# Nanobody substitutions at a histidine on a Rhodobacterales lysozyme

A helix-borne histidine marked the site studied on this Rhodobacterales lysozyme, amid exposed leucines and charged side chains. The binder was a nanobody (VHH). All structures and binding effects here were computed, and only experiments could confirm them.

Target sequence, possibly one domain of the protein: MANERQLDRCLASPVEIPVNTKIAMMAWSWNVGVGAACRSTLVRKVNAGDLLGACHELPRWNRAGGRVIRGLSNRRGAERKLCLSGLG

Starting nanobody: EVQLVESGGGLVQPGGSLRLSCAASGRTSSINSMGWFRQAPGKGRELVASIFIGDGFTYYPDSVEGRFTISRDNAKRMVYLQMNSLRAEDTAVYYCAASVRGRSGSPPSYWGQGTQVTVSS

Numbering runs sequentially along each chain, not by an antibody scheme.

In the starting model, the target's His56 met binder Ser33, Ser50 and Phe52. Framework residues Phe37 and Leu47 covered target leucines, CDR2 reached target Arg80, and CDR3 engaged target Lys45 and Asp50. Each candidate carried two binder substitutions and was compared with the baseline, the best design up to that point.

## Asn32Tyr + Ser109Ala

Asn32Tyr + Ser109Ala was predicted to weaken binding greatly. Asn32 in CDR1 had grazed target Lys45 and Glu57, while Ser109 in CDR3 had rested against target Asp50. The pair added a bulky ring and removed a hydroxyl, but no reliable complex emerged to show which mattered.

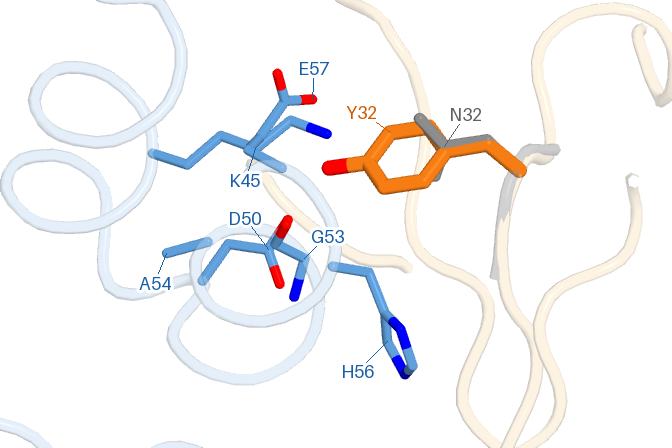
Asn32Tyr overlaid on the baseline pose near target Lys45 and Glu57, with the old side chain gray, the new one orange and target residues blue. Each close-up shows one of several predicted models, with close polar atoms joined by dashes; only those that persist from model to model count as bonds in the text.

## Gly35Met + Ser104Asn

Gly35Met + Ser104Asn ranked far worse. Gly35 in CDR1 had lightly touched target Leu52, and Ser104 in CDR3 had no consistent partner. The candidate could not be placed with confidence. Methionine may have needed room that glycine had left free.

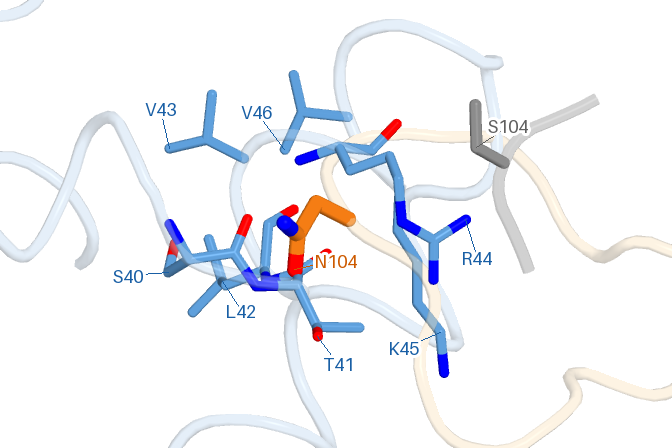
Ser104Asn overlaid near target Thr41, Arg44 and Lys45.

## Ile51Ser + Ser109Gly

Ile51Ser + Ser109Gly outperformed the baseline in silico. Position 51 in CDR2 stayed in marginal contact with target His56, while Gly109 only brushed target Asp50, which serine had pressed against. Binder Phe57 gained contacts with target His56, Lys81 and Leu84; binder Tyr59 lost Lys81, and Pro108 lost Asp50. Smaller side chains may have let the loops settle differently, though neither could be credited alone. Both were carried into the new baseline.

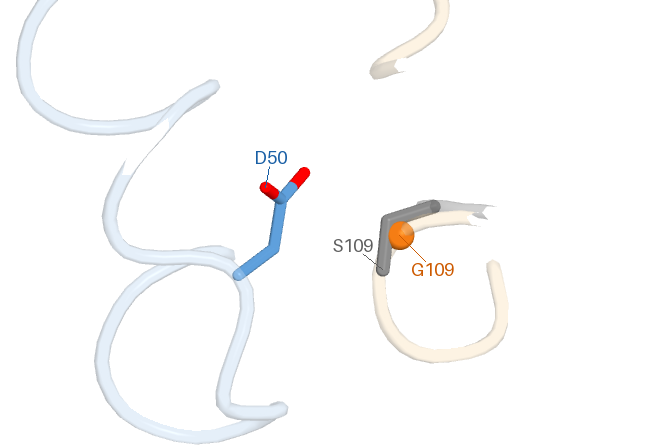
Ser109Gly beside target Asp50.

## Ser50Asp + Asp55Pro

Ser50Asp + Asp55Pro brought a large predicted loss. In CDR2, Ser50 had hydrogen-bonded to target His56, and Asp55 had formed a salt bridge with target Arg80. No trustworthy pose resulted. Proline cannot supply that charge pairing, and aspartate at 50 may have been costly to bury.

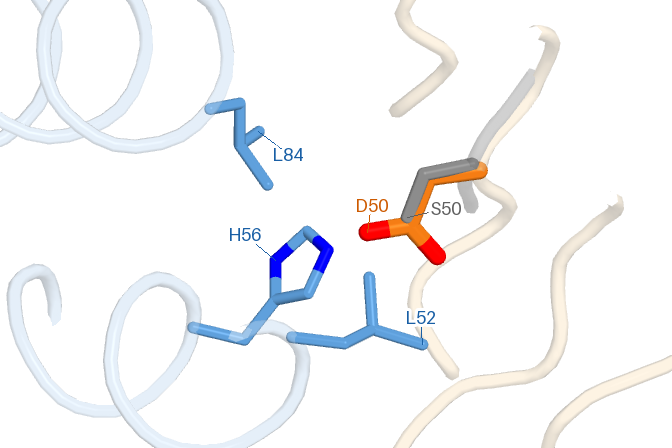
Ser50Asp overlaid near target Leu52, His56 and Leu84.

## Phe52Gln + Asp55Leu

Phe52Gln + Asp55Leu underperformed badly in silico. In CDR2, Gln52 kept the phenylalanine's contact with target His56 and added a hydrogen bond to its backbone, but Leu55 had no stable partner in place of the Arg80 salt bridge. Binder Phe37 also lost target Leu52, Phe57 lost Lys81, and Ser99 lost its hydrogen bond to Lys45. The new bond apparently could not offset these losses.

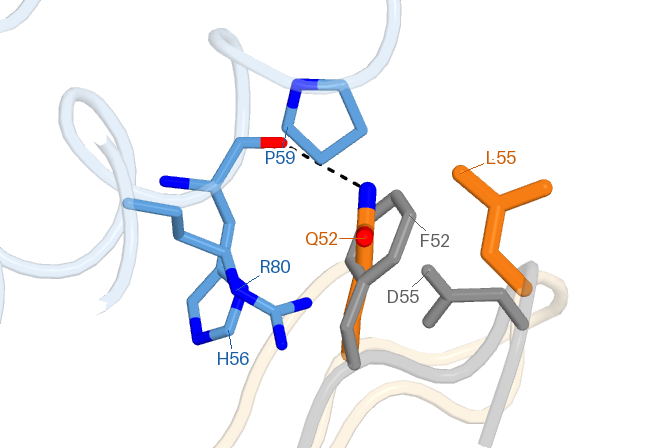
Phe52Gln + Asp55Leu with target His56, Pro59 and Arg80.

## Ala97Leu + Gly102Arg

Ala97Leu + Gly102Arg was predicted to weaken binding sharply. In CDR3, Ala97 had skimmed target Leu52, and Gly102 had skimmed target Thr41, Lys45 and Glu57. The binding mode became uncertain. Crowding or a positive charge near Lys45 could have been responsible.

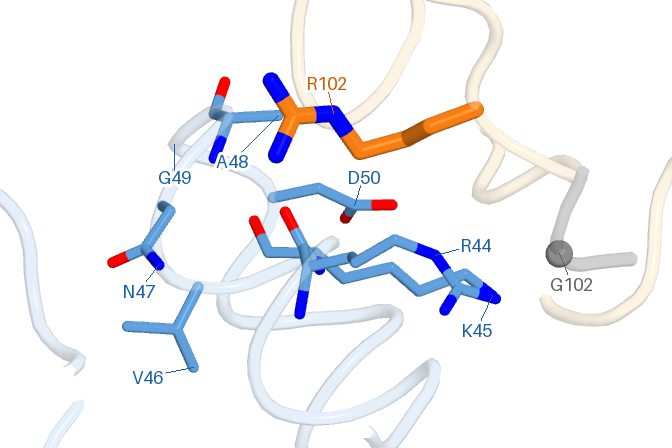
Gly102Arg overlaid near target Arg44, Lys45 and Asp50.

## Met34Val + Pro108Tyr

Met34Val + Pro108Tyr ranked well below the baseline. Met34 in CDR1 had only grazed target Leu52, and Pro108 in CDR3 had lain against target Ala48. No dependable pose was found, and those modest contacts did not explain the loss. Position 34 usually points into a nanobody's core, so valine may have disturbed the support for CDR1.

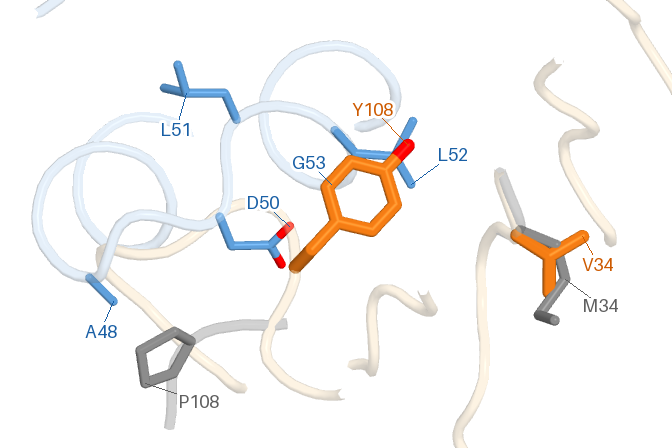
Met34Val + Pro108Tyr overlaid near target Ala48, Asp50 and Leu52.

## Ser50Asp + Asp55Tyr

Ser50Asp + Asp55Tyr produced a steep predicted loss. It again altered the binder's partners for target His56 and Arg80, and again left the pose unresolved. Tyrosine can lie against arginine but lacks a complementary charge. Because Ser50Asp recurred, it could also have accounted for both results.

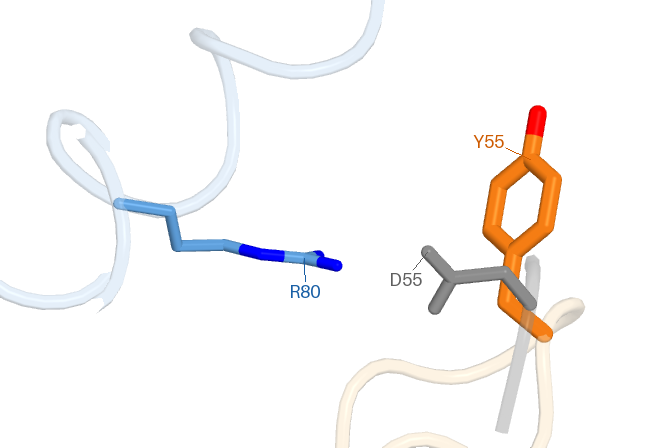
Asp55Tyr overlaid beside target Arg80.

## Phe57Tyr + Pro108Tyr

Phe57Tyr + Pro108Tyr was predicted to strengthen binding. Where Pro108 had met only target Ala48, Tyr108 spread across Arg44, Lys45, Ala48 and Asp50. Tyrosine suits such a surface, offering a ring for the long stems of basic side chains and a hydroxyl compatible with polar surroundings. In CDR2, Tyr57 kept target Arg80 but gave up His56, Lys81 and Leu84, while binder Tyr59 regained Lys81.

Both substitutions entered the baseline. Pro108Tyr had fared poorly alongside Met34Val, so its companion evidently mattered.

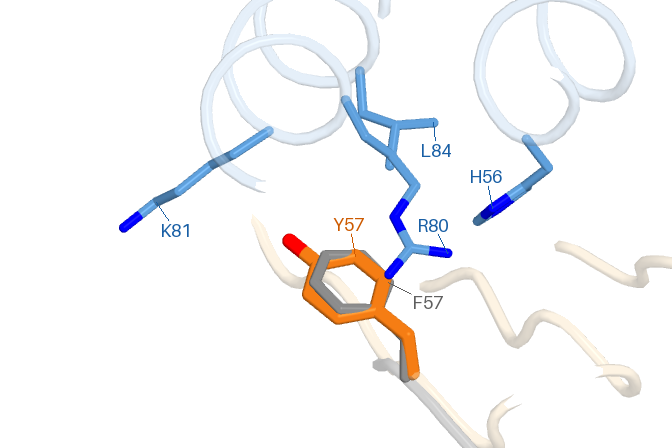
Phe57Tyr with target His56, Arg80, Lys81 and Leu84.

## Gly35Leu + Gly109Tyr

Gly35Leu + Gly109Tyr fell far short of the baseline in silico. The glycines had sat at the margins of target Leu52 and Asp50, respectively, and their replacement left no convincing complex. Light contact need not mean spare room: either larger side chain might have obstructed close approach.

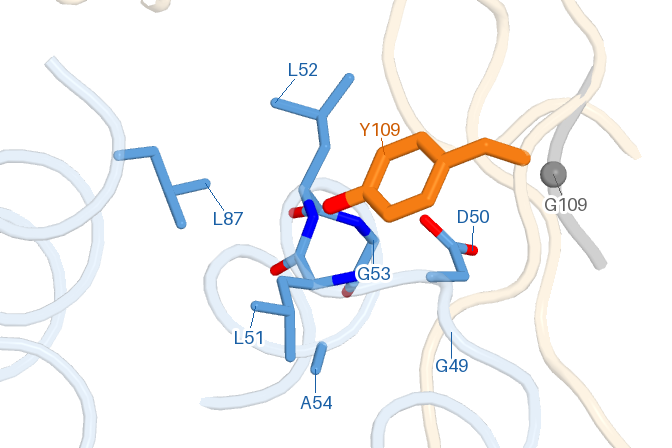
Gly109Tyr overlaid near target Asp50, Leu52 and Leu87.

## Tyr57Gln + Tyr108Arg

Tyr57Gln + Tyr108Arg ranked much worse. It removed the rings lying against target Arg80 and the patch from Arg44 to Asp50, and its placement was unreliable. Arginine at 108 could in principle pair with Asp50, but might also be repelled by Arg44 and Lys45.

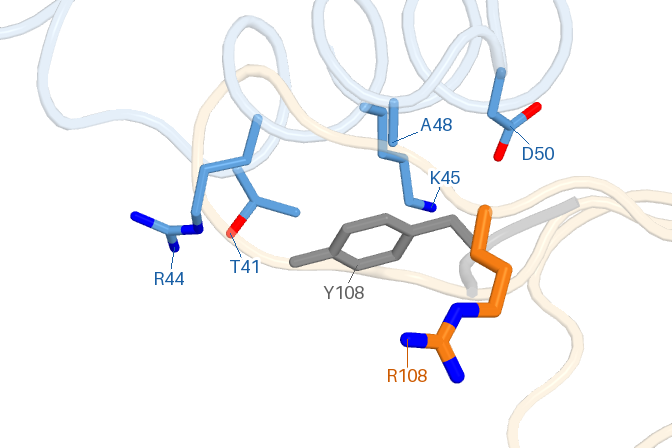
Tyr108Arg overlaid near target Arg44, Lys45, Ala48 and Asp50.

## Ser29Gly + Gly109Val

For Ser29Gly + Gly109Val, the predicted loss was large. Ser29 in CDR1 had no lasting target contact, and Gly109 had just reached target Asp50. No pose could be trusted. Branched valine may have fitted poorly there, although a more flexible CDR1 was another possible cause.

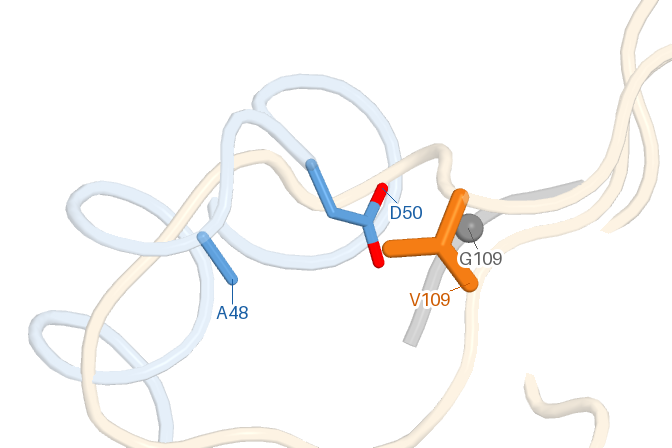
Gly109Val overlaid near target Ala48 and Asp50.

## Ser51Gly + Tyr57Val

Ser51Gly + Tyr57Val was predicted to weaken binding substantially. Ser51 had been peripheral to target His56, whereas Tyr57 had leaned on target Arg80. The model did not settle on a credible arrangement. Valine offers arginine no flat face, and glycine may have loosened CDR2.

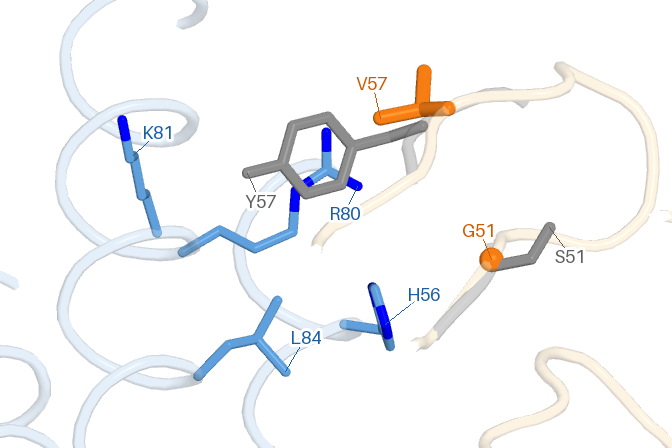
Ser51Gly + Tyr57Val overlaid near target His56, Arg80, Lys81 and Leu84.

## Gly35Glu + Tyr108Phe

Gly35Glu + Tyr108Phe underperformed by a wide margin in silico. The nanobody adopted a different pose, with Glu35 brushing target Ala64 and Gly65 instead of Leu52. Phe108 held none of the tyrosine's contacts. A charge beside Leu52 could have displaced the binder, so this did not establish a need for the tyrosine hydroxyl.

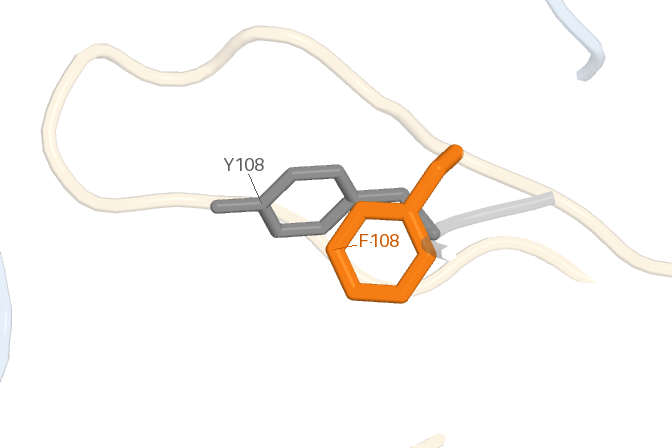
Tyr108Phe with the old binder laid onto the new pose and no target residue close enough to draw.

## Asn32Trp + Ser33Phe

Asn32Trp + Ser33Phe ranked far below the baseline. Asn32 had bordered target Lys45 and Glu57, and Ser33 had fitted against target His56. With these aromatics in CDR1, the complex could not be modelled reliably, perhaps because they crowded the helix carrying the histidine.

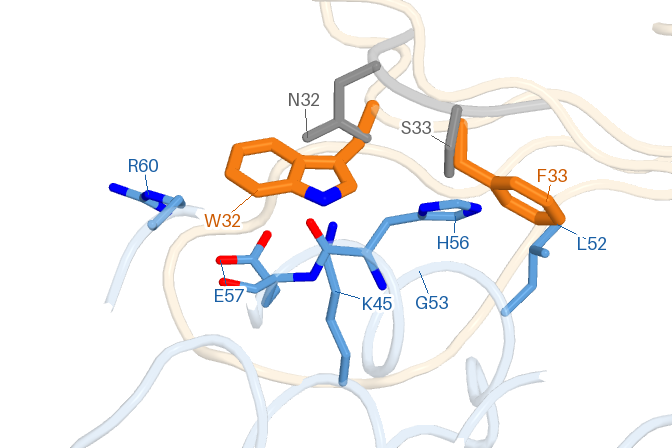
Asn32Trp + Ser33Phe overlaid near target Lys45, His56 and Glu57.

## Phe52Thr + Tyr108Leu

Phe52Thr + Tyr108Leu led to a major predicted loss. Thr52 no longer reached target His56, and Leu108 did not hold the patch from Arg44 to Asp50. The pose shifted, and binder Val100 lost its backbone hydrogen bond to target Lys45. The smaller side chains probably could not replace the rings' broad surfaces.

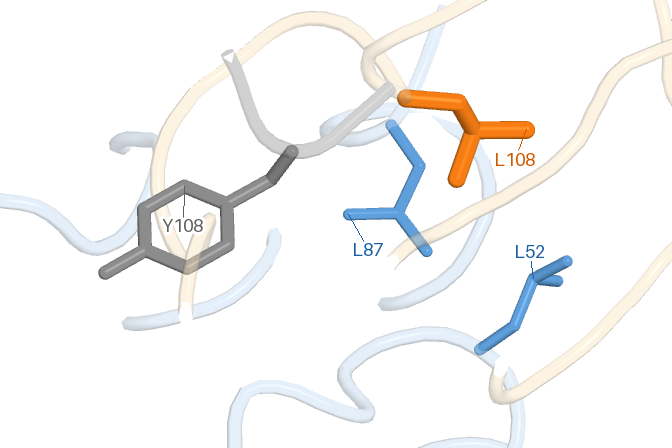
Tyr108Leu near target Leu52 and Leu87, with the old binder laid onto the new pose.

## Tyr57Asp + Ser99His

Tyr57Asp + Ser99His was predicted to weaken binding markedly. Tyr57 had lain along target Arg80, and Ser99 in CDR3 had hydrogen-bonded to target Lys45 and Asp50. The resulting pose was too uncertain to interpret. Any attraction between aspartate and Arg80 may have been outweighed by losing the ring or forcing histidine into serine's space.

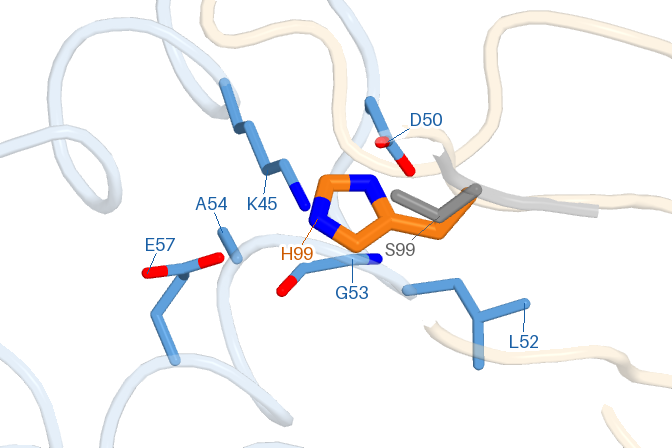
Ser99His overlaid near target Lys45, Asp50 and Glu57.

## The final design and the target's preferences

The best design combined Ile51Ser, Phe57Tyr, Pro108Tyr and Ser109Gly. It ranked far better than the starting nanobody, with a confidently predicted interface.

Final nanobody: EVQLVESGGGLVQPGGSLRLSCAASGRTSSINSMGWFRQAPGKGRELVASSFIGDGYTYYPDSVEGRFTISRDNAKRMVYLQMNSLRAEDTAVYYCAASVRGRSGSPYGYWGQGTQVTVSS

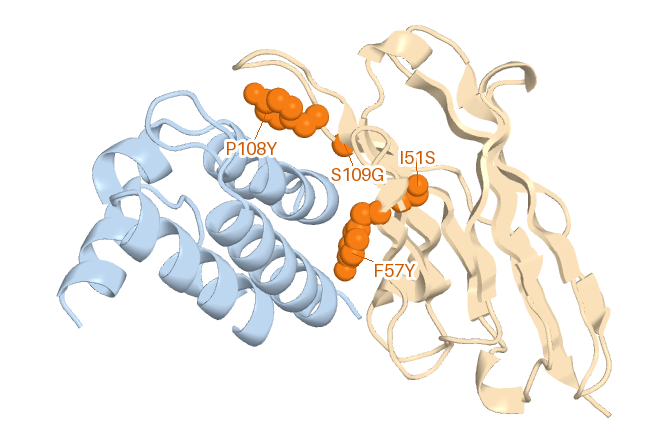
The whole final complex, with the target pale blue, the binder pale orange and side chains that differ from the start as orange spheres.

The predictions favored surrounding target His56 with small serines at binder positions 33 and 50, the latter hydrogen-bonding, and an aromatic Phe52. At target Arg80, they favored the negative charge of Asp55 alongside a ring at 57. In CDR3, compact, polar Ser99 bonded to target Lys45 and Asp50, the Val100 backbone also held Lys45, and Tyr108 covered the patch from Arg44 to Asp50.

Other modelled contacts were never varied. Binder Phe37 covered target Leu52, while Leu47 met Leu84 and Leu87 and formed a backbone hydrogen bond with the latter. Binder Tyr59 lay across target Lys81, Leu84 and Ser85, and Pro61 met Gly88.

Because substitutions came in pairs, preferences at single positions remain inferences. The predictions favored keeping glycine at 35 and 109, and disfavored added bulk at 32, 33, 97, 99 and 102, an acid at 50, loss of the acid at 55, and non-aromatic replacements at 52, 57 and 108.